The target was methylmalonyl-CoA mutase from Dialister, represented by a sequence that may be a single domain of the enzyme. Its site comprised a helix bearing a prominent phenylalanine, the adjoining loop and strand, and a nearby helix with an acidic end. The binder was a nanobody of 119 residues. All structures and outcomes here were computed, and none was tested experimentally.

Target sequence: MNQEMERQKSVELTKKLADMEGRRPRLYMADMEEDHSKEERKLAATTFADGGWDVDVGSMEIPEDTARHAVENDVHFIYFSTDSPNRVHLTVELERALTLQGRDDILIALQQGEEKEKETLFRYGIAAVFPKDYPLEQASLTMLGLLMAQMEDESD

Starting nanobody: EVQLVESGGGLVQPGGSLRLSCAASGRGFRLFHMGWFRQAPGQEREFVALISAAGVNTDYSDSAKGRFTISRDNAKNTVYLQMNSLKPEDTGVYFCAAWHIGKPDDIYWGQGTQVTVSS

Predicted structure:
Amino acid sequence: MNQEMERQKSVELTKKLADMEGRRPRLYMADMEEDHSKEERKLAATTFADGGWDVDVGSMEIPEDTARHAVENDVHFIYFSTDSPNRVHLTVELERALTLQGRDDILIALQQGEEKEKETLFRYGIAAVFPKDYPLEQASLTMLGLLMAQMEDESD
Amino acid sequence: EVQLVESGGGLVQPGGSLRLSCAASGRGFRLFHMGWFRQAPGQEREFVALISAAGVNTDYSDSAKGRFTISRDNAKNTVYLQMNSLKPEDTGVYFCAAWHIGKPDDIYWGQGTQVTVSS
């Protein structure tokens, strides 16, 4: 509804997380090249960066490679966006790859999920599922809220 | 570790209502997706409803849609299932379930609460 208020809240939350951890929350944005143009990827990345995230972008062709990148770069959240009919399988394989590397603390959100997919994705530990037209500013607040909860749990 | 304790089950007539509660103990309630499953005698446990950790996503089985509402209260570490327009086929043991975000197949279950719908 009020995108500017949501962006400002996102900036406030990323700053709070940075004060707690010593660095800005890092978002890895992944997609499949056939789904998005270079311009679309850049615009989406800019939106999250304007919301205070430290944004890195790449493609998801092999979940194990995406997981390795996220682990090597100490990513907080992976935001996977795709129209692929294989999205549930790819997302689950990404979660498995992170778990095998001992980094199940790196959270995954899937953009362009469908209503019928939510139970399966959540059972496999996927942190958030967003429909195709879900506003990026609201997705940012959702993901930051989960990171805040994760860090508060760890600090005790 | 989280422990789940369900309450609110009972005997009701068809068309009646019940509200189930599931109290969670342990740390990190906000990091769990929460759900309800049910099991009738001789049948497999079936999905009823789910609410995401962030609380913005809900999902329901076809039989629950329009009659049941899942909700959560993070201040009380509690999830609820409001069940309206109950039918005899809703009879069964209702289990609360929790999944930690990021930890697949690590499901915590309550002991269940009996719901019986009959005249």
């Amino acid at each position: 509804m009020n995108q500017e208020m949501e962006r400002q809240k996102s900036v406030e939350l990323t700053k709070k997380l940075a004060d707690m951890e010593g660095r800005r929350p890092r978002l890895y944005m992944a997609d499949m090249e056939e789904d998005h143009s270079k311009e679309e990827r850049k615009l989406a990345a800019t939106t999250f960066a304007d919301g205070g995230w430290d944004v890195d972008v790449g493609s998801m062709e092999i979940p194990e490679d995406t997981a390795r990148h996220a682990v090597e770069n100490d990513v907080h959240f992976i935001y996977f966006s795709t129209d692929s009919p294989n999205r549930v399988h790819l997302t689950v394989e990404l979660e498995r790859a992170l778990t095998l590397q001992g980094r199940d603390d790196i959270l995954i959100a899937l953009q362009q999920g469908e209503e019928k997919e939510k139970e399966t994705l959540f059972r496999y530990g996927i942190a958030a599922v967003f429909p195709k037209d879900y506003p990026l500013e609201q997705a940012s607040l959702t993901m930051l809220g989960l990171l805040m909860a994760q860090m508060e749990d760890e600090s005790d | 570790e989280v422990q789940l304790v369900e309450s609110g089950g009972g005997l009701v007539q068809p068309g009646g209502s019940l509200r189930l509660s599931c109290a969670a103990s342990g740390r990190g309630f906000r990091l769990f997706h929460m759900g309800w499953f049910r099991q009738a005698p001789g049948q497999e446990r079936e999905f009823v409803a789910l609410i995401s950790a962030a609380g913005v996503n809900t999902d329901y089985s076809d039989s629950a849609k329009g009659r049941f509402t899942i909700s959560r209260d993070n201040a009380k570490n509690t999830v609820y299932l409001q069940m309206n327009s109950l039918k005899p086929e809703d009879t069964g043991v209702y289990f609360c379930a929790a999944w930690h975000i990021g930890k697949p197949d690590d499901i915590y279950w309550g002991q269940g609460t009996q719901v019986t719908v009959s005249s």

Residues were numbered sequentially along each chain, without an antibody numbering scheme. Each candidate carried one substitution in the nanobody and was compared with the template, the best design up to that point.

The first candidate, H33N in CDR1, was predicted to be unfavorable. Histidine had packed against target F122 and A127 and hydrogen bonded to the I126 backbone. Asparagine gave up A127 but added a hydrogen bond to the F122 backbone, while target K118 exchanged binder N57 for D59 as a partner. These trades did not clearly explain the decline.

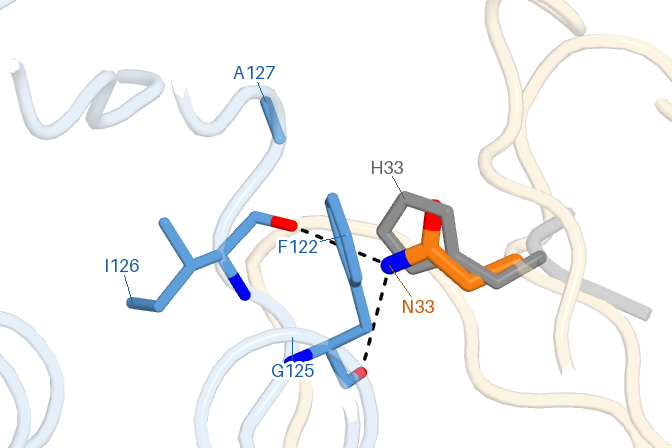
H33N is shown near target F122, I126 and A127, with the old side chain gray, the new one orange and target residues blue. Only one of the repeated predictions is pictured each time, with dashes for its possible hydrogen bonds; some don't hold up in repeat predictions, and the text doesn't count them.

H33F, at the same position, strongly disfavored binding in the prediction. No reliable pose emerged. Phenylalanine is larger than histidine and cannot hydrogen bond through its side chain, so it probably suited the exposed backbone of target I126 poorly.

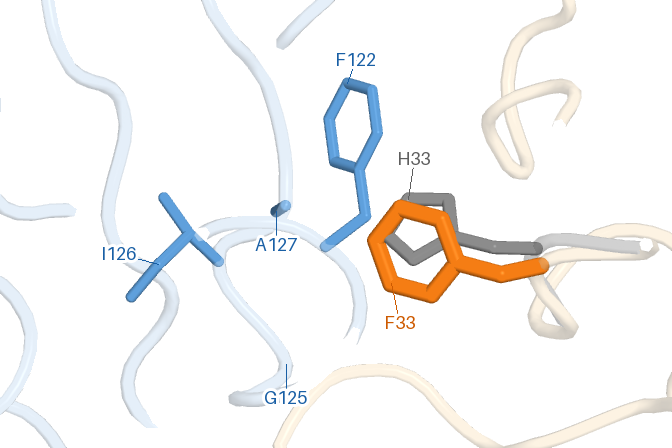
H33F is shown with target F122, G125, I126 and A127.

G28R in CDR1 was modelled as a probable impairment. A backbone hydrogen bond from glycine to target D153 gave way to packing and a salt bridge with the same residue. Binder R27 already paired with D153, so a second arginine may have added too little to repay the loss.

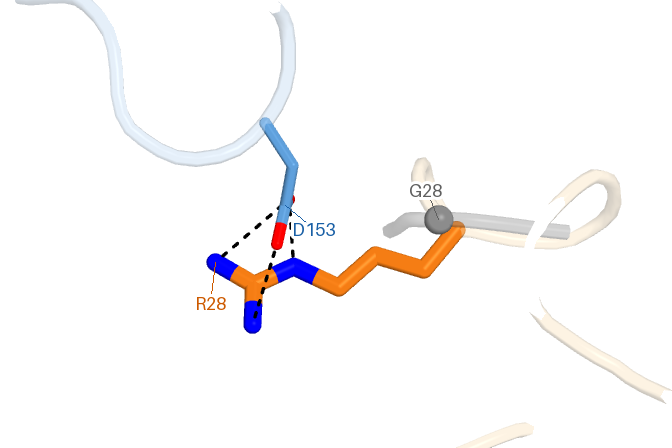
G28R is shown with target D153.

L50K in CDR2 was computed to be highly unfavorable. Leucine had rested against target E119 and F122, whereas lysine left the complex without a dependable placement. Although E119 offered an opposite charge, the surface beside the F122 ring apparently called for a nonpolar group.

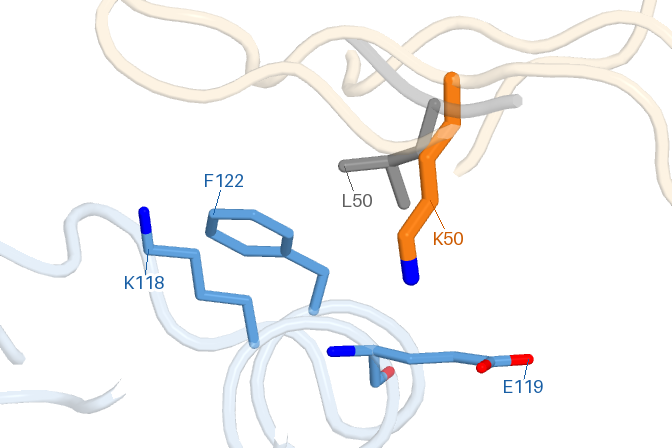
L50K is shown with target K118, E119 and F122.

I101F in CDR3 was predicted to disfavor binding strongly. The ring kept isoleucine's contacts with target L107 and A127 and also reached L146. However, binder R27 lost its hydrogen bond to the D153 backbone, and binder K103 left target D104. The extra bulk may have displaced the surrounding loops.

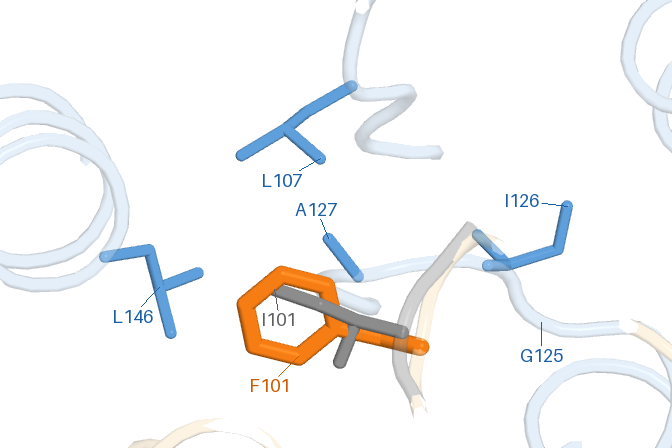
I101F is shown with target L107, A127 and L146.

S52G in CDR2 made no appreciable difference in the model. Serine had packed on target F122, which glycine only grazed, suggesting that this small contact contributed little. The starting design remained the template.

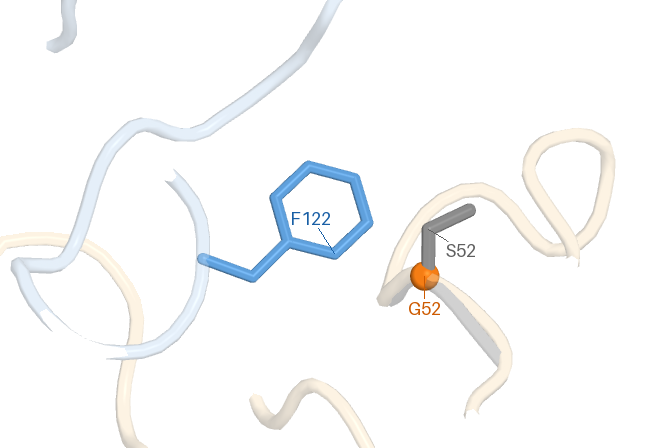
S52G is shown with target F122.

L31W in CDR1 was predicted to be very unfavorable. Leucine had lain along a target helix, touching A149, Q150 and D153. With tryptophan, the nanobody could not be positioned with confidence, plausibly because the indole ring was too large for that space.

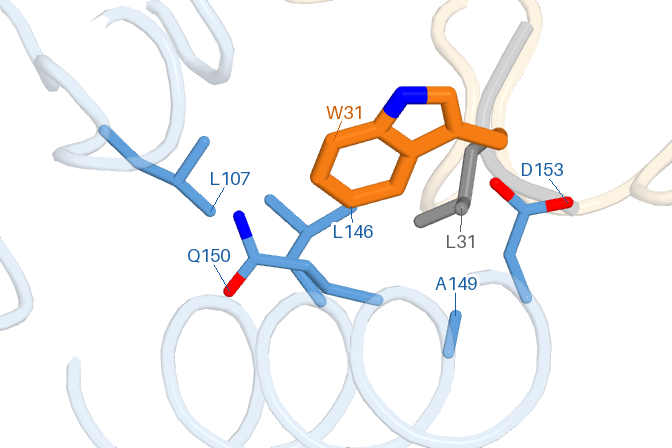
L31W is shown with target A149, Q150 and D153.

N57Q in CDR2 favored binding in the prediction. Asparagine had packed on target K118 and F122. Glutamine, longer by one methylene, kept F122 and traded K118 for strand residue V129, packing against it and hydrogen bonding to its backbone. Binder F37 also met target R123, while binder D59 gained packing on K118 and a hydrogen bond to the E119 backbone. The longer reach appeared to seat this whole face better, and the candidate became the template.

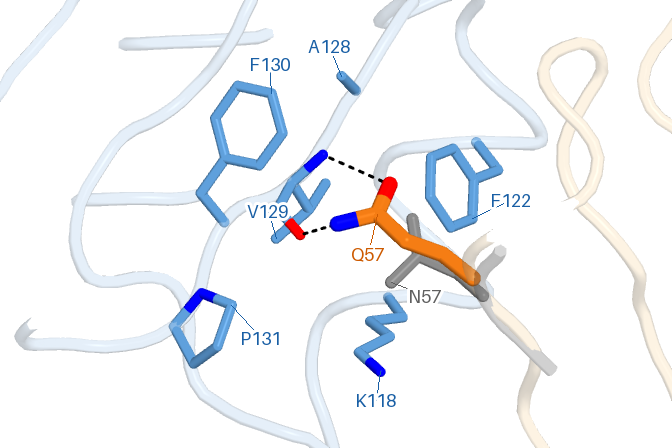
N57Q is shown with target K118, F122 and V129.

L50H was modelled as a probable severe impairment. Histidine retained leucine's contacts with target E119 and F122 and added K118, but binder D59 lost its hydrogen bond to the E119 backbone. As with lysine, a more polar side chain seemed a poor replacement for leucine.

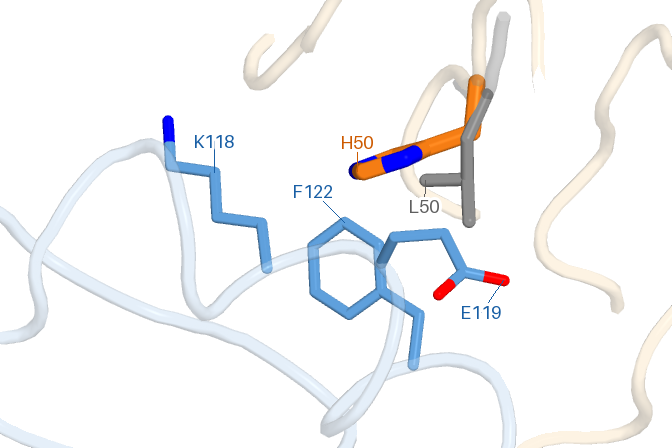
L50H is shown with target K118, E119 and F122.

H33N, now made on the template containing Q57, was predicted to be favorable. As before, asparagine dropped the contact with target A127, kept the packing on F122 and hydrogen bonded to the backbones of both F122 and I126. Only position 57 distinguished this candidate from the first, so the value of N33 appeared to depend on Q57, perhaps because both touched F122. The new template carried H33N/N57Q.

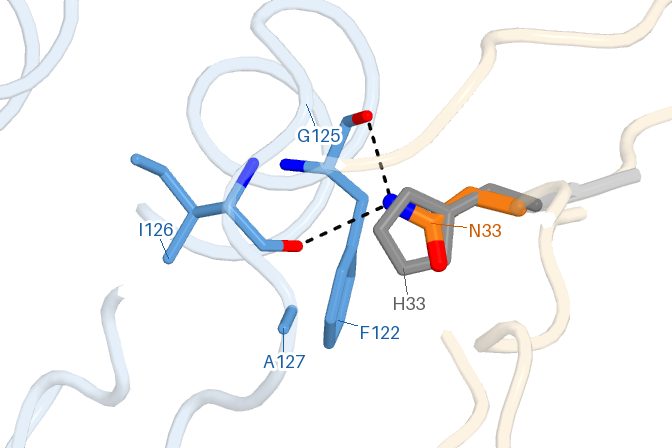
H33N is shown with target F122, G125, I126 and A127.

Q57Y strongly disfavored binding, according to the model. Tyrosine packed on target K118 and F122 but abandoned V129, and binder T58 and D59 lost their hydrogen bonds to K118 and E119. Binder R27 gained a salt bridge with target D156, and binder V56 touched target Y134, without compensating. The rigid ring probably could not follow glutamine's path to the strand.

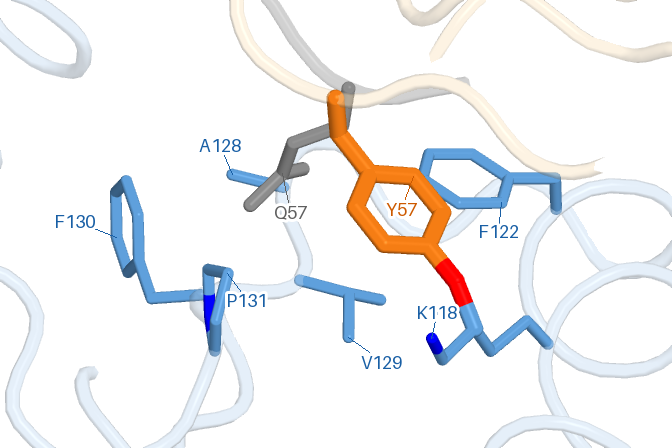
Q57Y is shown with target K118, F122 and V129.

G102S in CDR3 was computed to be a major impairment. Glycine had formed a backbone-to-backbone hydrogen bond with target G125, whereas serine bonded to the backbone of target D104. Binder N33 lost both its hydrogen bonds, binder F37 moved from R123 to E119, and new packing appeared at binder L50 and W99. Even a small side chain seemed enough to upset the close approach of the two loops.

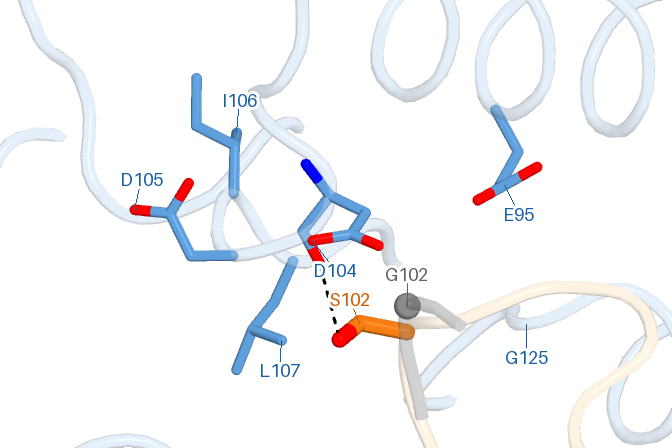
G102S is shown with target D104 and G125.

W99D in CDR3 had essentially no predicted effect. Aspartate packed on target R123, as tryptophan had, and added a salt bridge, while binder L50 also reached R123. The charge pairing may simply have offset the lost aromatic surface, and the template kept W99.

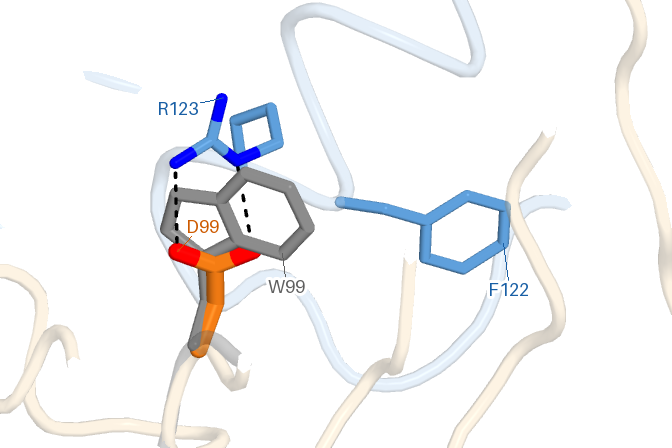
W99D is shown with target F122 and R123.

L50E was predicted to weigh heavily against binding. Leucine had packed on target F122, but glutamate instead touched and hydrogen bonded to T120, and the nanobody shifted. In CDR1, R27 lost its hydrogen bond and salt bridge to target D153, and R30 lost its salt bridge to E152. Since basic, neutral polar and acidic replacements had all fared badly, leucine's nonpolar character was the likely requirement.

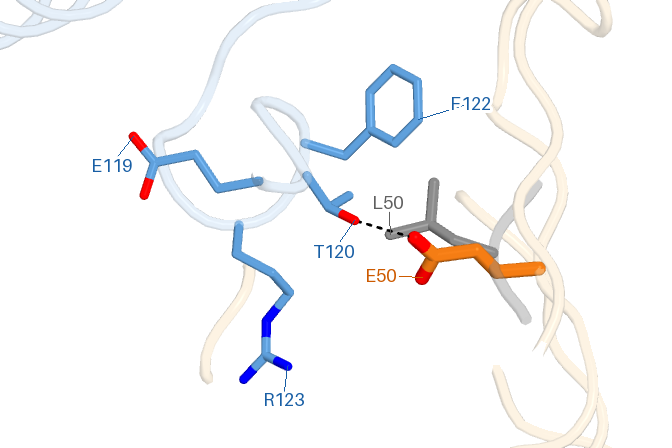
L50E is shown with target E119, T120 and F122.

W99F was modelled as a probable improvement. Both rings packed on target R123, so the contacts did not explain the gain. Aromatic faces commonly stack against arginine, and the smaller ring may have done so more comfortably. The template became H33N/N57Q/W99F.

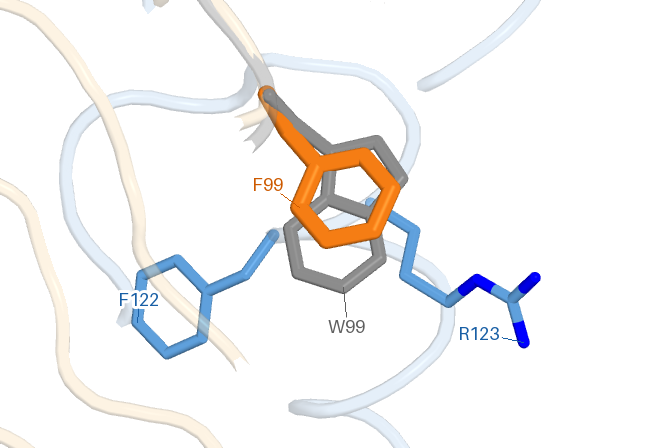
W99F is shown with target F122 and R123.

F99Y was predicted to be unfavorable. Tyrosine preserved the packing on target R123, but binder D59 now lay close to the like charge of target E119. The added hydroxyl may have nudged the interface into this repulsive arrangement.

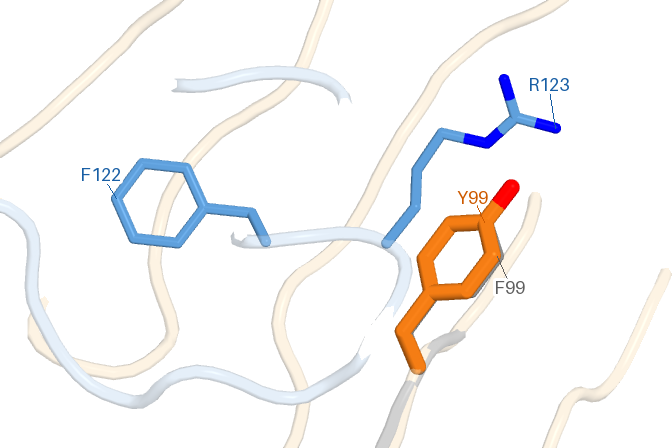
F99Y is shown with target F122 and R123.

Q57E had a neutral influence on computed binding. Glutamate still packed on target F122 and V129, although the hydrogen bond to the V129 backbone disappeared, as did the salt bridge from binder R30 to target E152. Taken with asparagine and tyrosine, this suggested that length and shape mattered more here than the hydrogen bond. The template kept Q57.

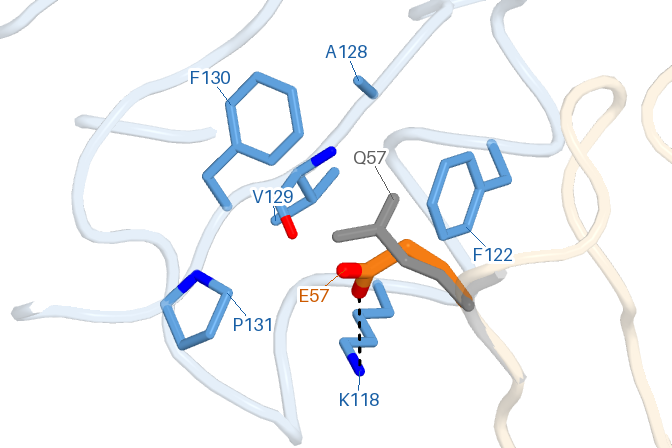
Q57E is shown with target K118, F122 and V129.

S52M was modelled as a probable severe impairment. Methionine kept serine's contact with target F122 and extended to A128, and binder L50 gained E119. However, binder Q57 lost its packing on F122 and V129, and binder R27 no longer touched target D156. Because glycine had been tolerated, the likely problem was that a long side chain crowded out Q57.

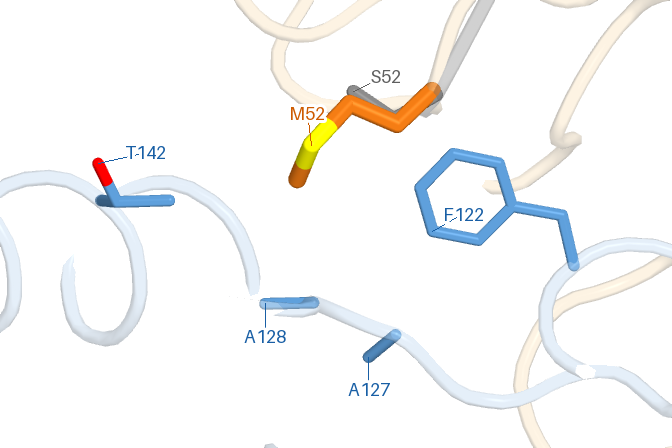
S52M is shown with target F122, A127 and A128.

The best design overall was therefore H33N/N57Q/W99F. It was predicted to bind far better than the starting nanobody, and its interface was modelled with confidence.

Final nanobody: EVQLVESGGGLVQPGGSLRLSCAASGRGFRLFNMGWFRQAPGQEREFVALISAAGVQTDYSDSAKGRFTISRDNAKNTVYLQMNSLKPEDTGVYFCAAFHIGKPDDIYWGQGTQVTVSS

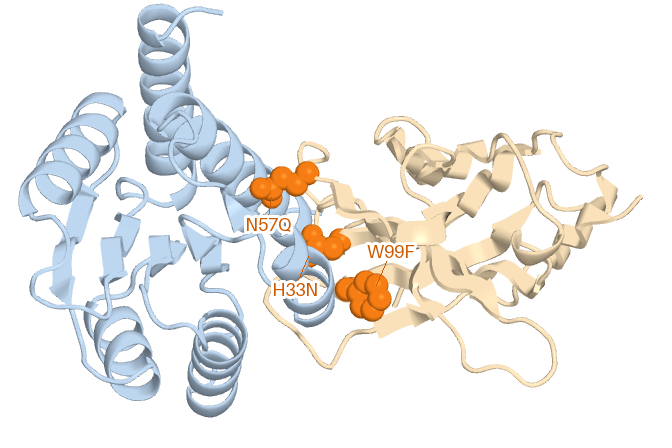
The whole final complex is shown with the target pale blue, the binder pale orange and the side chains that differ from the start as orange spheres.

For this target, the predictions favored a binder that surrounded F122 with modestly sized side chains. That meant nonpolar leucine at 50, a small residue at 52, and glutamine or glutamate at 57 to reach target V129. With Q57 in place, asparagine was preferred at 33, where it bonded to the target backbone. Phenylalanine at 99 was the best partner tried for target R123. On the target's nonpolar patches, the predictions favored keeping aliphatic L31 and I101, while glycines at 28 and 102 preserved backbone hydrogen bonds to target D153 and G125. Binder R27 and R30, never varied, paired with the acidic helix end.

The changes to avoid, by the same predictions, were large aromatic rings at 31, 33, 57 and 101, polar or charged groups at 50, a long side chain at 52, tyrosine in place of F99, and side chains added at either glycine. An extra contact or salt bridge was seldom favored when it came at the expense of the fit around it.